# Interface review: a minibinder against a RelE/ParE family toxin

The target is a bacterial RelE/ParE family toxin from a type II toxin-antitoxin system.

Target sequence: MCYTEDDSAMFRVQFYPSGDDGPVRDHLRRLKQDPNRKAAAARLGLDLRLLQEEGLASQQISIERVVGVPGSVWELRRPFEGVQYRIYFCAARGDVWLIHSLEKKTTKIPKRDLDLIRKRAKEVLSR

Starting binder sequence: MSLEEQLLKIFEDYNKLMAKLFERIQSALESGDITEQDIEFFIRQAFFLFRRFIKKVLSALEEQ

Here is the predicted structure of the unmutated complex.
Amino acid sequence: MCYTEDDSAMFRVQFYPSGDDGPVRDHLRRLKQDPNRKAAAARLGLDLRLLQEEGLASQQISIERVVGVPGSVWELRRPFEGVQYRIYFCAARGDVWLIHSLEKKTTKIPKRDLDLIRKRAKEVLSR
Amino acid sequence: MSLEEQLLKIFEDYNKLMAKLFERIQSALESGDITEQDIEFFIRQAFFLFRRFIKKVLSALEEQ
Repeated sequence: MCYTEDDSAMFRVQFYPSGDDGPVRDHLRRLKQDPNRKAAAARLGLDLRLLQEEGLASQQISIERVVGVPGSVWELRRPFEGVQYRIYFCAARGDVWLIHSLEKKTTKIPKRDLDLIRKRAKEVLSR
Repeated sequence: MSLEEQLLKIFEDYNKLMAKLFERIQSALESGDITEQDIEFFIRQAFFLFRRFIKKVLSALEEQ
């Protein structure tokens, strides 16, 4: 039972919907399983560790508040090898929930993705 | 490294993290969309950073 409370970690990072699996986890898994993209999975893994340890204080990751979405929803941005990776998260009860991810091809979040973010954030924040 | 130098470095690192946190708070406020959940999120992080700072100070003192 040593180290069950990790004081070096600001948050526990959880995958929507249940904590251990879901659409963001699936996206990362697909990247890891692709020999040409596993470096991106590794980079995103490092970004998520920094988020877990330093949160919004991190100087090493790009994080922006998502405007026009109810609740405290944030966007982690990782450009890597020509791809614009985005991971969306919200905070609830001392955890950070990864609710959506995408590989952005336009300057605006598509409406379908934004609707998913709104729905999932509302669900997490109401629990 | 002297105790004073260790403590100054610990404080400087703490200041940098707090400055970044406040920068992001200010950016969210300027967007006009800040919520009560945002405030709780910021406050929780500020308390965590202070607790970590205190632990690092105590650790440095214990090495003496």

Each variant's structure and change in binding are computed predictions, not measurements.

## Helix 1 and the target loop around L56

The first mutant makes two edits to the starting binder, R24→F and K55→R. In helix 1, R24 hydrogen-bonds to the target backbone at L56, S58 and I61 and rests against L56 and I63. In helix 2, K55 forms a salt bridge with target D7. Relative to the starting baseline, the pair is predicted to be detrimental to binding and is dropped. R55 keeps the bridge, while F24 gives up the hydrogen bonds and reaches target W74. Binder K20 and L21 also lose contacts, so the rigid ring may disturb helix 1, though neither edit is isolated.

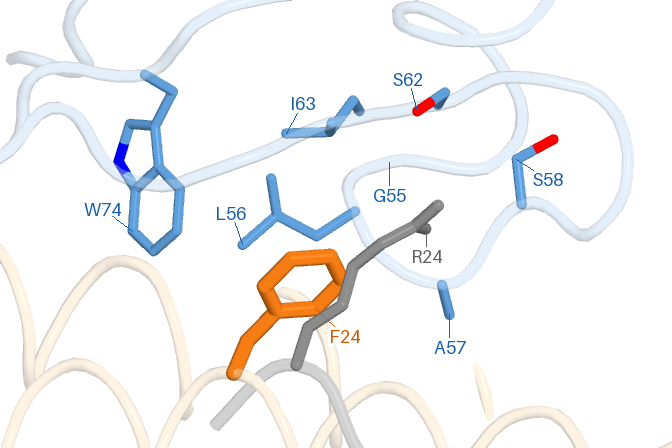
R24→F near target L56, S58, I63 and W74, with the old side chain gray, the new one orange and target residues blue. Only one of the repeated predictions is pictured each time, with dashes for its possible hydrogen bonds; the description keeps to bonds found in a majority of the models.

L17→K replaces a helix 1 leucine that lies against target A57. Predicted binding improves, and this mutant becomes the baseline. K17 still touches A57 and adds a salt bridge to target E54, while binder L49 reaches A57 and binder R52 bonds to the target's E53 backbone. Lysine probably suits the site because its hydrocarbon stem can stand in for leucine while its charged tip approaches an acidic patch.

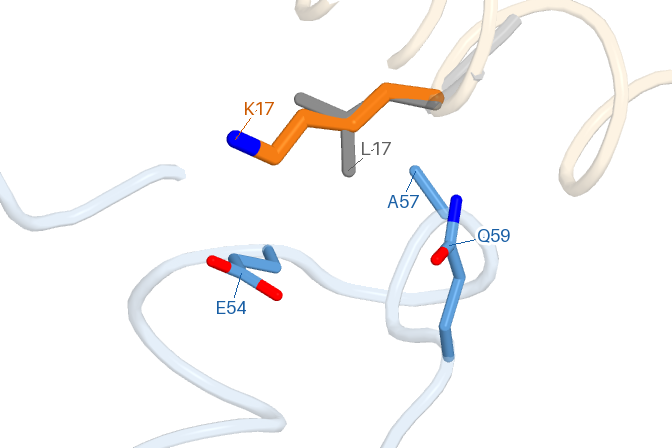
L17→K beside target E54, A57 and Q59.

L21→Q puts an amide one turn farther along, where the leucine contacts target L56 and A57. Versus the baseline, it is expected to bind about equally well, and L21 stays. Q21 holds only L56; binder I25 gains target W74, while binder F42 loses L56 and W74. The packing here seems able to rearrange at little cost.

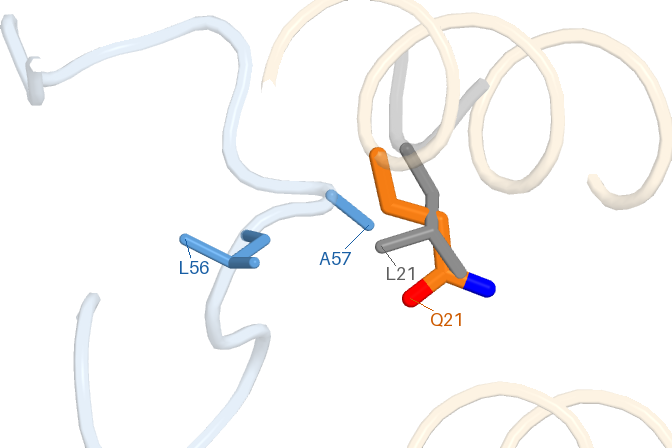
L21→Q beside target L56 and A57.

## Along helix 2

Q37→Y enlarges a residue at the start of helix 2 that meets target G71, S72 and L125. The edit is modelled as neutral for binding and is not kept. Tyrosine touches the same residues, suggesting that there is room for a ring but nothing extra for it to grip.

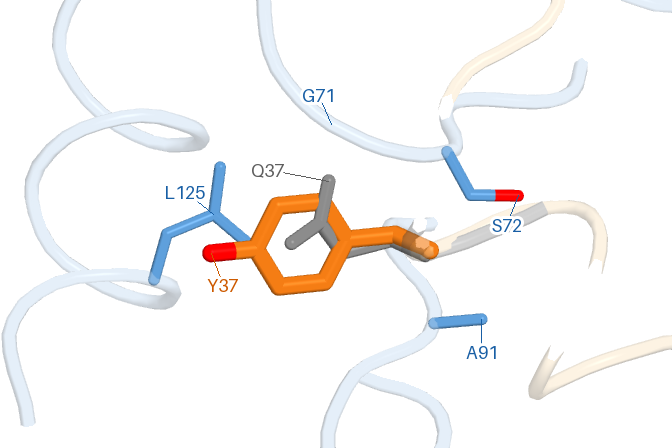
Q37→Y among target G71, S72, A91 and L125.

K17→H and F48→I come together. Binder K17 pairs with target E54 and touches A57, while F48 covers target D7, A9 and M10. The prediction is weakened binding, so the baseline stands. H17 retains only A57, and I48 only M10. A shorter, mostly uncharged histidine is a poor salt-bridge partner, and isoleucine covers less surface than phenylalanine; either change could be responsible.

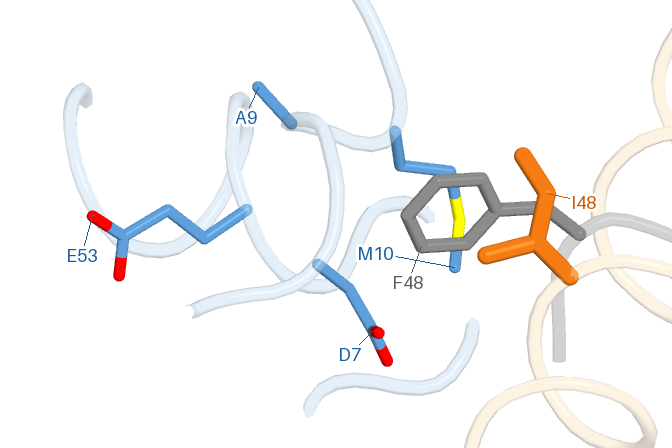
F48→I near target D7, A9, M10 and E53.

## The C-terminal part of helix 1

A28→Q lengthens a binder side chain that only grazes target R65 and W74. This mutant is predicted to bind worse than the baseline and is set aside. Q28 makes fuller contact with both, but binder R24 trades its bonds to the target backbone at S58 and I61 for bonding at I63. The added bulk may shift the helix into a less favorable position.

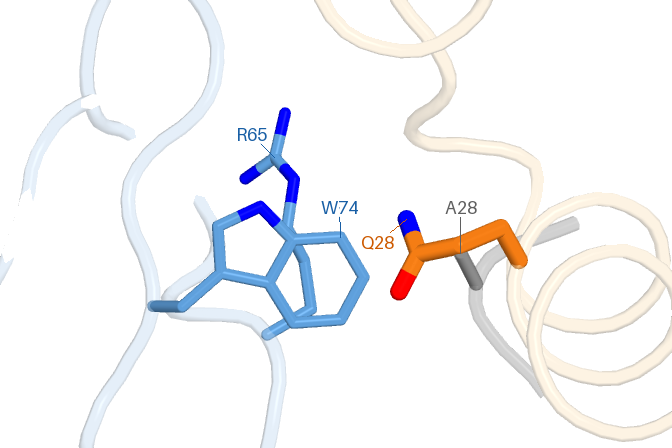
A28→Q beside target R65 and W74.

S27→M changes the adjacent serine, which makes only marginal contact with target E64. The edit is computed to be detrimental, and S27 remains. Methionine settles against E64, and binder R24 and A28 gain target W74, but binder T35 and Q37 lose contacts around target G71 and S72. A local gain plausibly comes at the expense of how the rest of the binder sits.

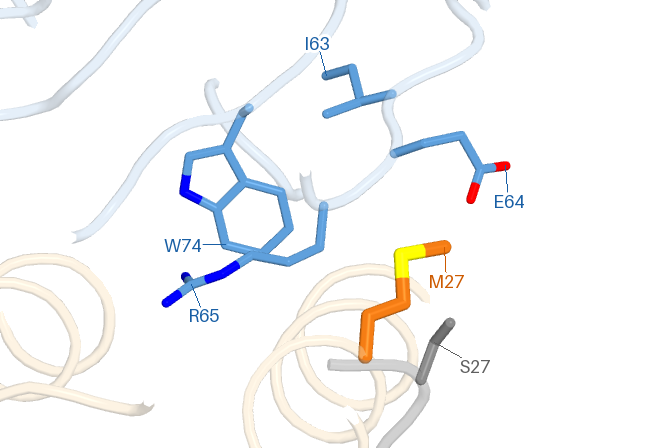
S27→M near target I63, E64, R65 and W74.

R24→A removes most of the arginine that bonds to the target backbone at L56, S58 and I61 and leans on L56 and I63. Predicted binding is essentially unchanged, and the baseline keeps R24. Alanine contacts target L56 and W74 without any of those bonds. The arginine's network therefore looks dispensable, perhaps because burying a charge costs about as much as the bonds return.

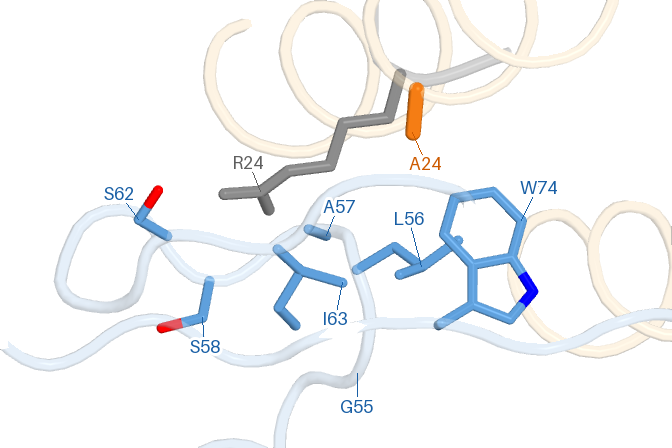
R24→A near target L56, S58, I63 and W74.

## Helix 2 and the connecting loop

L58→V shortens a residue near the binder's C-terminus that just brushes target Y3. It is expected to bind about as well as the baseline and is not adopted. Valine has no lasting contact with the target, so this position probably contributes little to the interface.

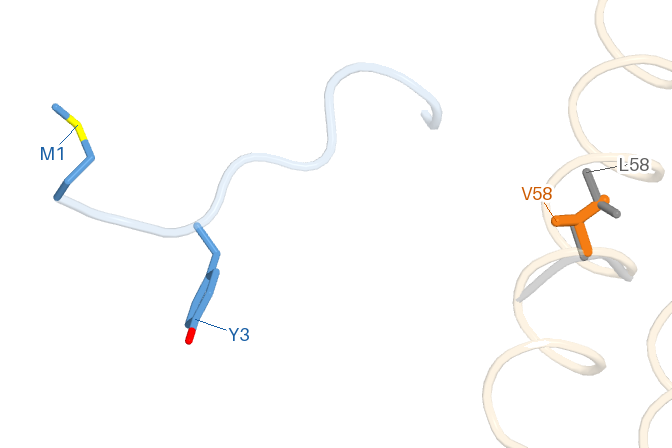
L58→V near target M1 and Y3.

F48→L alters only the binder ring that spans target D7, A9 and M10. The edit is predicted to harm binding, and F48 stays. Leucine reaches M10 alone. A possible reason is that it gives up the ring's coverage while offering no different chemistry in return, though the contacts cannot establish that a ring is required.

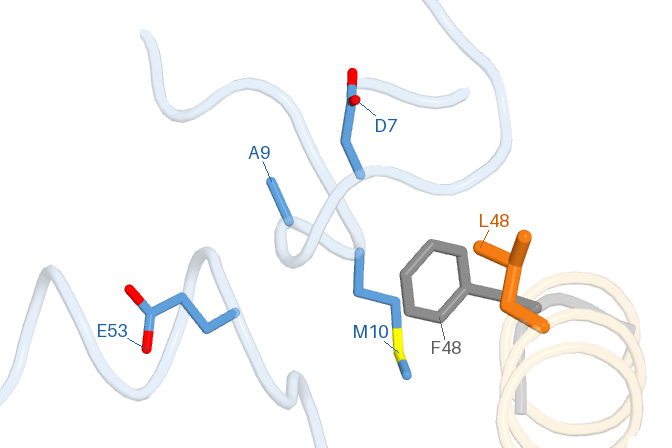
F48→L near target D7, A9, M10 and E53.

R24→F returns, now with I34→M in the binder's connecting loop. R24 engages the target stretch from L56 to I63, while I34 lies at the fringe of target R65. Computed binding is greatly weakened, and both edits are discarded. F24 again gains target W74 and forfeits the backbone bonds, and M34 has no stable partner. Since alanine is tolerated at 24, ring bulk is a likelier problem than missing bonds, but the loop edit may share the blame.

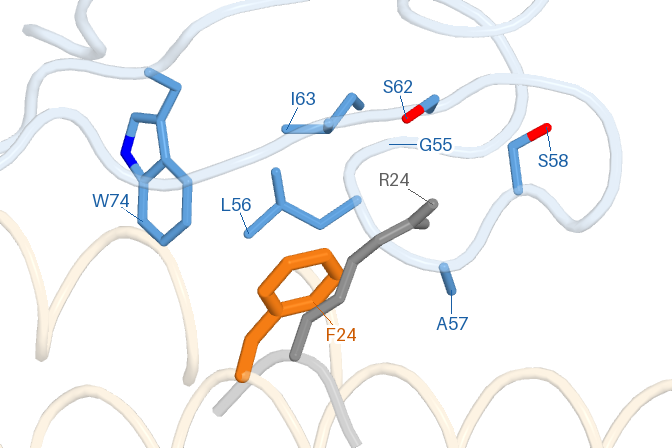
R24→F beside target L56, S58, I63 and W74.

R52→L removes a helix 2 arginine that hydrogen-bonds to the backbone of target E53. Versus the baseline, it is predicted to bind about equally well, and R52 is retained. Leucine makes no persistent target contact, and binder F42 slips away from target L56 and W74. In this setting, neither the arginine's bond nor those F42 contacts appear essential.

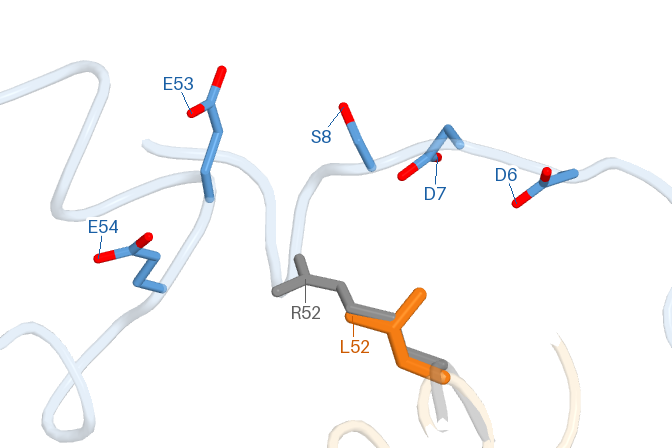
R52→L near target D7, S8, E53 and E54.

F48→G is combined with K56→F. The first edit removes the side chain lying over target D7, A9 and M10; the second replaces a binder lysine with no regular target partner. Together they are expected to be strongly detrimental and are dropped. G48 scarcely reaches M10, F56 finds no partner, and binder T35 and Q37 lose target G71. Lost packing and glycine's tendency to destabilize helices are plausible causes, although an effect of F56 cannot be excluded.

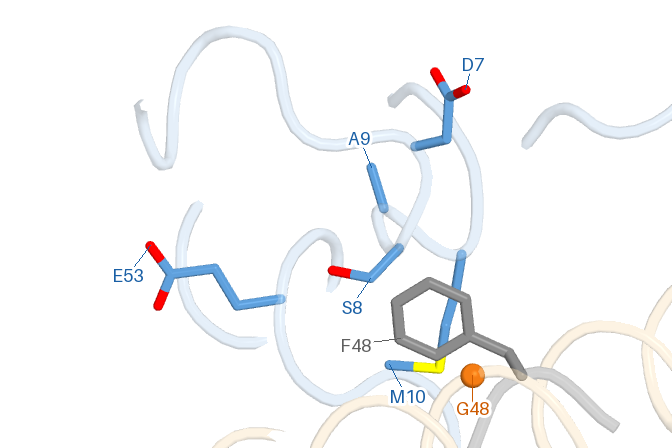
F48→G near target D7, S8, A9 and M10.

Q45→L changes a glutamine in the middle of helix 2 that nestles against target M10, F11 and L56 and bonds to the L56 backbone. Predicted binding falls sharply, so Q45 stays. Leucine keeps F11 and L56 but loses M10 and the hydrogen bond, and a new salt bridge from binder R52 to target E54 does not compensate. Although its neighbors are hydrophobic, this site seems to need a polar tip to satisfy the target backbone.

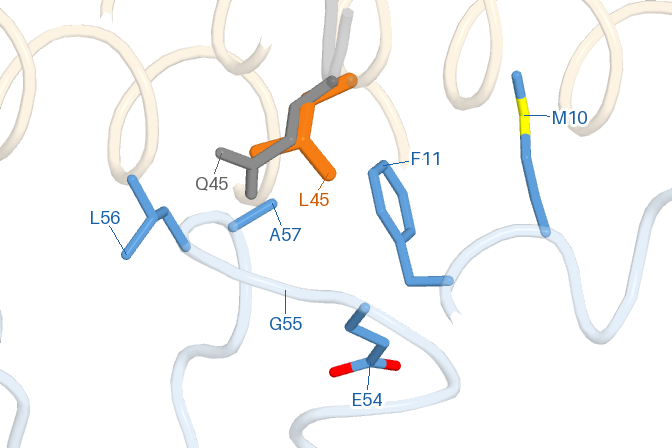
Q45→L among target M10, F11, G55 and L56.

Q37→E and F48→E place two acids on helix 2, where Q37 meets target G71, S72 and L125 and F48 covers target D7, A9 and M10. The mutant is predicted to bind better, and both edits join K17 in the new baseline. E37 keeps the same partners, E48 touches only M10, binder K16 gains target Q59, and binder F42 loses target L56 and W74.

These contacts do not explain the gain: glutamate at 48 gives up the same partners that leucine does. Altered charge or better solvation at the rim might help, but neither edit can be credited alone.

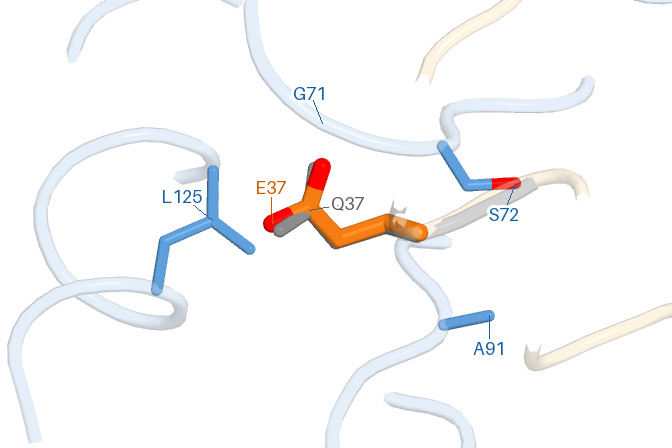
Q37→E among target G71, S72, A91 and L125.

## Charged side chains around the interface

K17→I is paired with I34→E. In this baseline, binder K17 rests on target A57 without its earlier bridge to E54, and I34 only skims target R65. The pair is modelled as highly detrimental and is not carried forward. I17 makes faint contact with target A57 and Q59, and E34 remains marginal to R65. Backbone hydrogen bonds from binder K16 to target Q59 and from binder D33 to target R65 disappear, suggesting that either edit could be unsettling its neighbor.

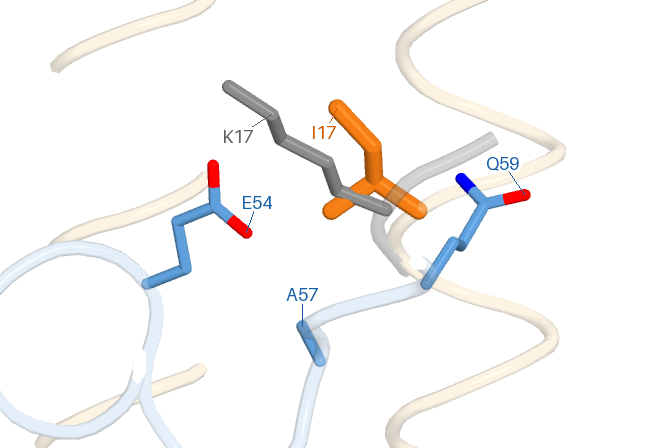
K17→I beside target E54, A57 and Q59.

R24→N comes with K55→R. Binder R24 still bonds to the target backbone at L56, S58 and I61, whereas K55 now has no consistent target contact. Predicted binding is about unchanged, and the baseline holds. N24 keeps the packing and backbone bond at L56, and R55 lightly touches target D6 and D7. As with alanine, a smaller residue seems to fit at 24.

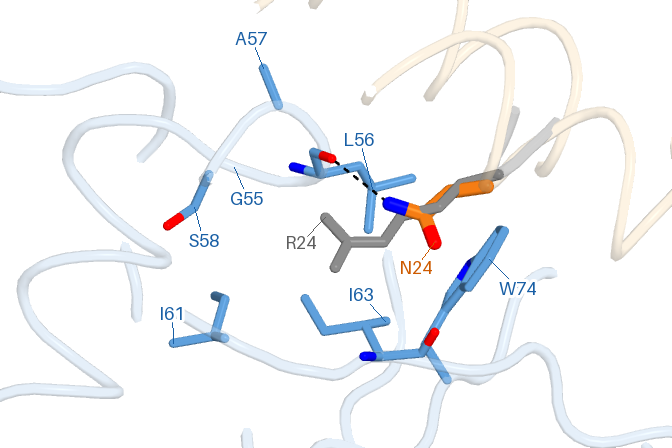
R24→N near target L56, S58, I61 and I63.

R52→E reverses the charge of a binder residue that now bonds to the target backbone at S8 and E53. It is expected to bind far worse than the baseline, so R52 stays. E52 has no settled contact, and the binder's loop loses D33's salt bridge to target R65 and T35's bond to target G71. Because leucine is tolerated here on the earlier baseline, repulsion is a likelier cause than lost bonds alone. Target D7, E53 and E54 are nearby, as is the binder's own E48.

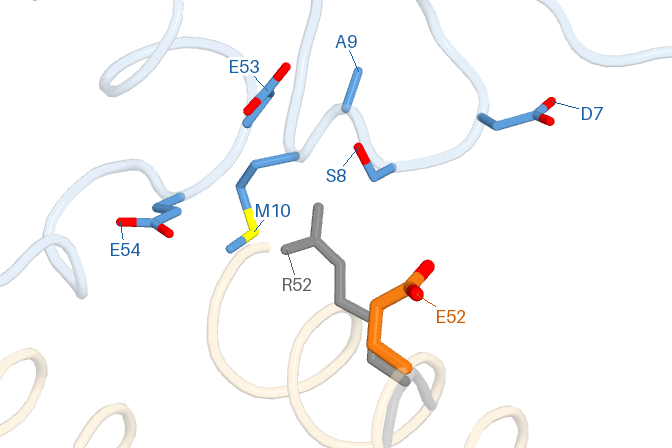
R52→E near target D7, S8, E53 and E54.

K55→R, on its own, replaces a binder lysine that does not reliably reach the target. The edit is predicted to be neutral and is left out. Arginine finds no lasting partner either, which fits a peripheral position where the two basic residues are interchangeable.

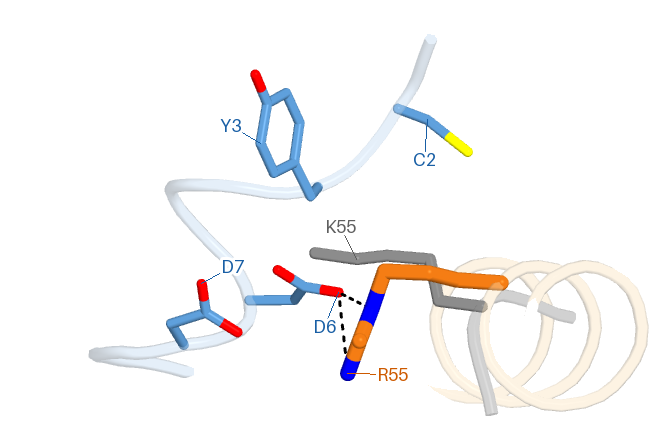
K55→R near target C2, Y3, D6 and D7.

## The interface as a whole

The best design carries L17→K, Q37→E and F48→E. It is predicted to bind far better than the starting binder, and its interface is modelled with confidence.

Final binder sequence: MSLEEQLLKIFEDYNKKMAKLFERIQSALESGDITEEDIEFFIRQAFELFRRFIKKVLSALEEQ

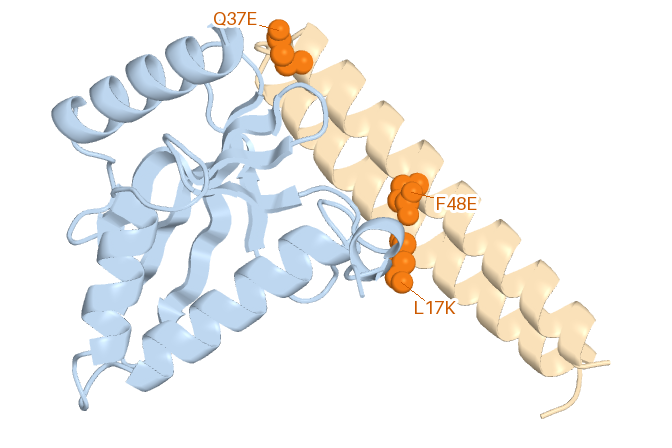
The final complex, with the target pale blue, the binder pale orange and side chains that differ from the start as orange spheres.

The predictions favor a hydrophobic center with precisely placed polar groups. Binder F41 sits among target F11, L56, W74, F89, A91 and V96, while binder L21 and L49 cover target L56, A57 and M10. Binder D33 and D38 both form salt bridges with target R65. Of these binder positions only 21 is varied, so the case for an aromatic at 41 and acids at 33 and 38 rests on the modelled structure. The clearest requirement from a single edit is Q45, whose amide bonds to the target's L56 backbone as leucine cannot.

Near target E53 and E54, the predictions favor lysine at binder position 17 and accept arginine or leucine at 52, but strongly disfavor glutamate there. Glutamates at 37 and 48 are favored as a pair, whereas every mutant with leucine, isoleucine or glycine at 48 fares worse. Position 24 accepts arginine, alanine or asparagine, but both mutants with phenylalanine lose predicted binding. Positions 27 and 28 are best kept small: longer side chains there add contacts, yet the predicted binding weakens.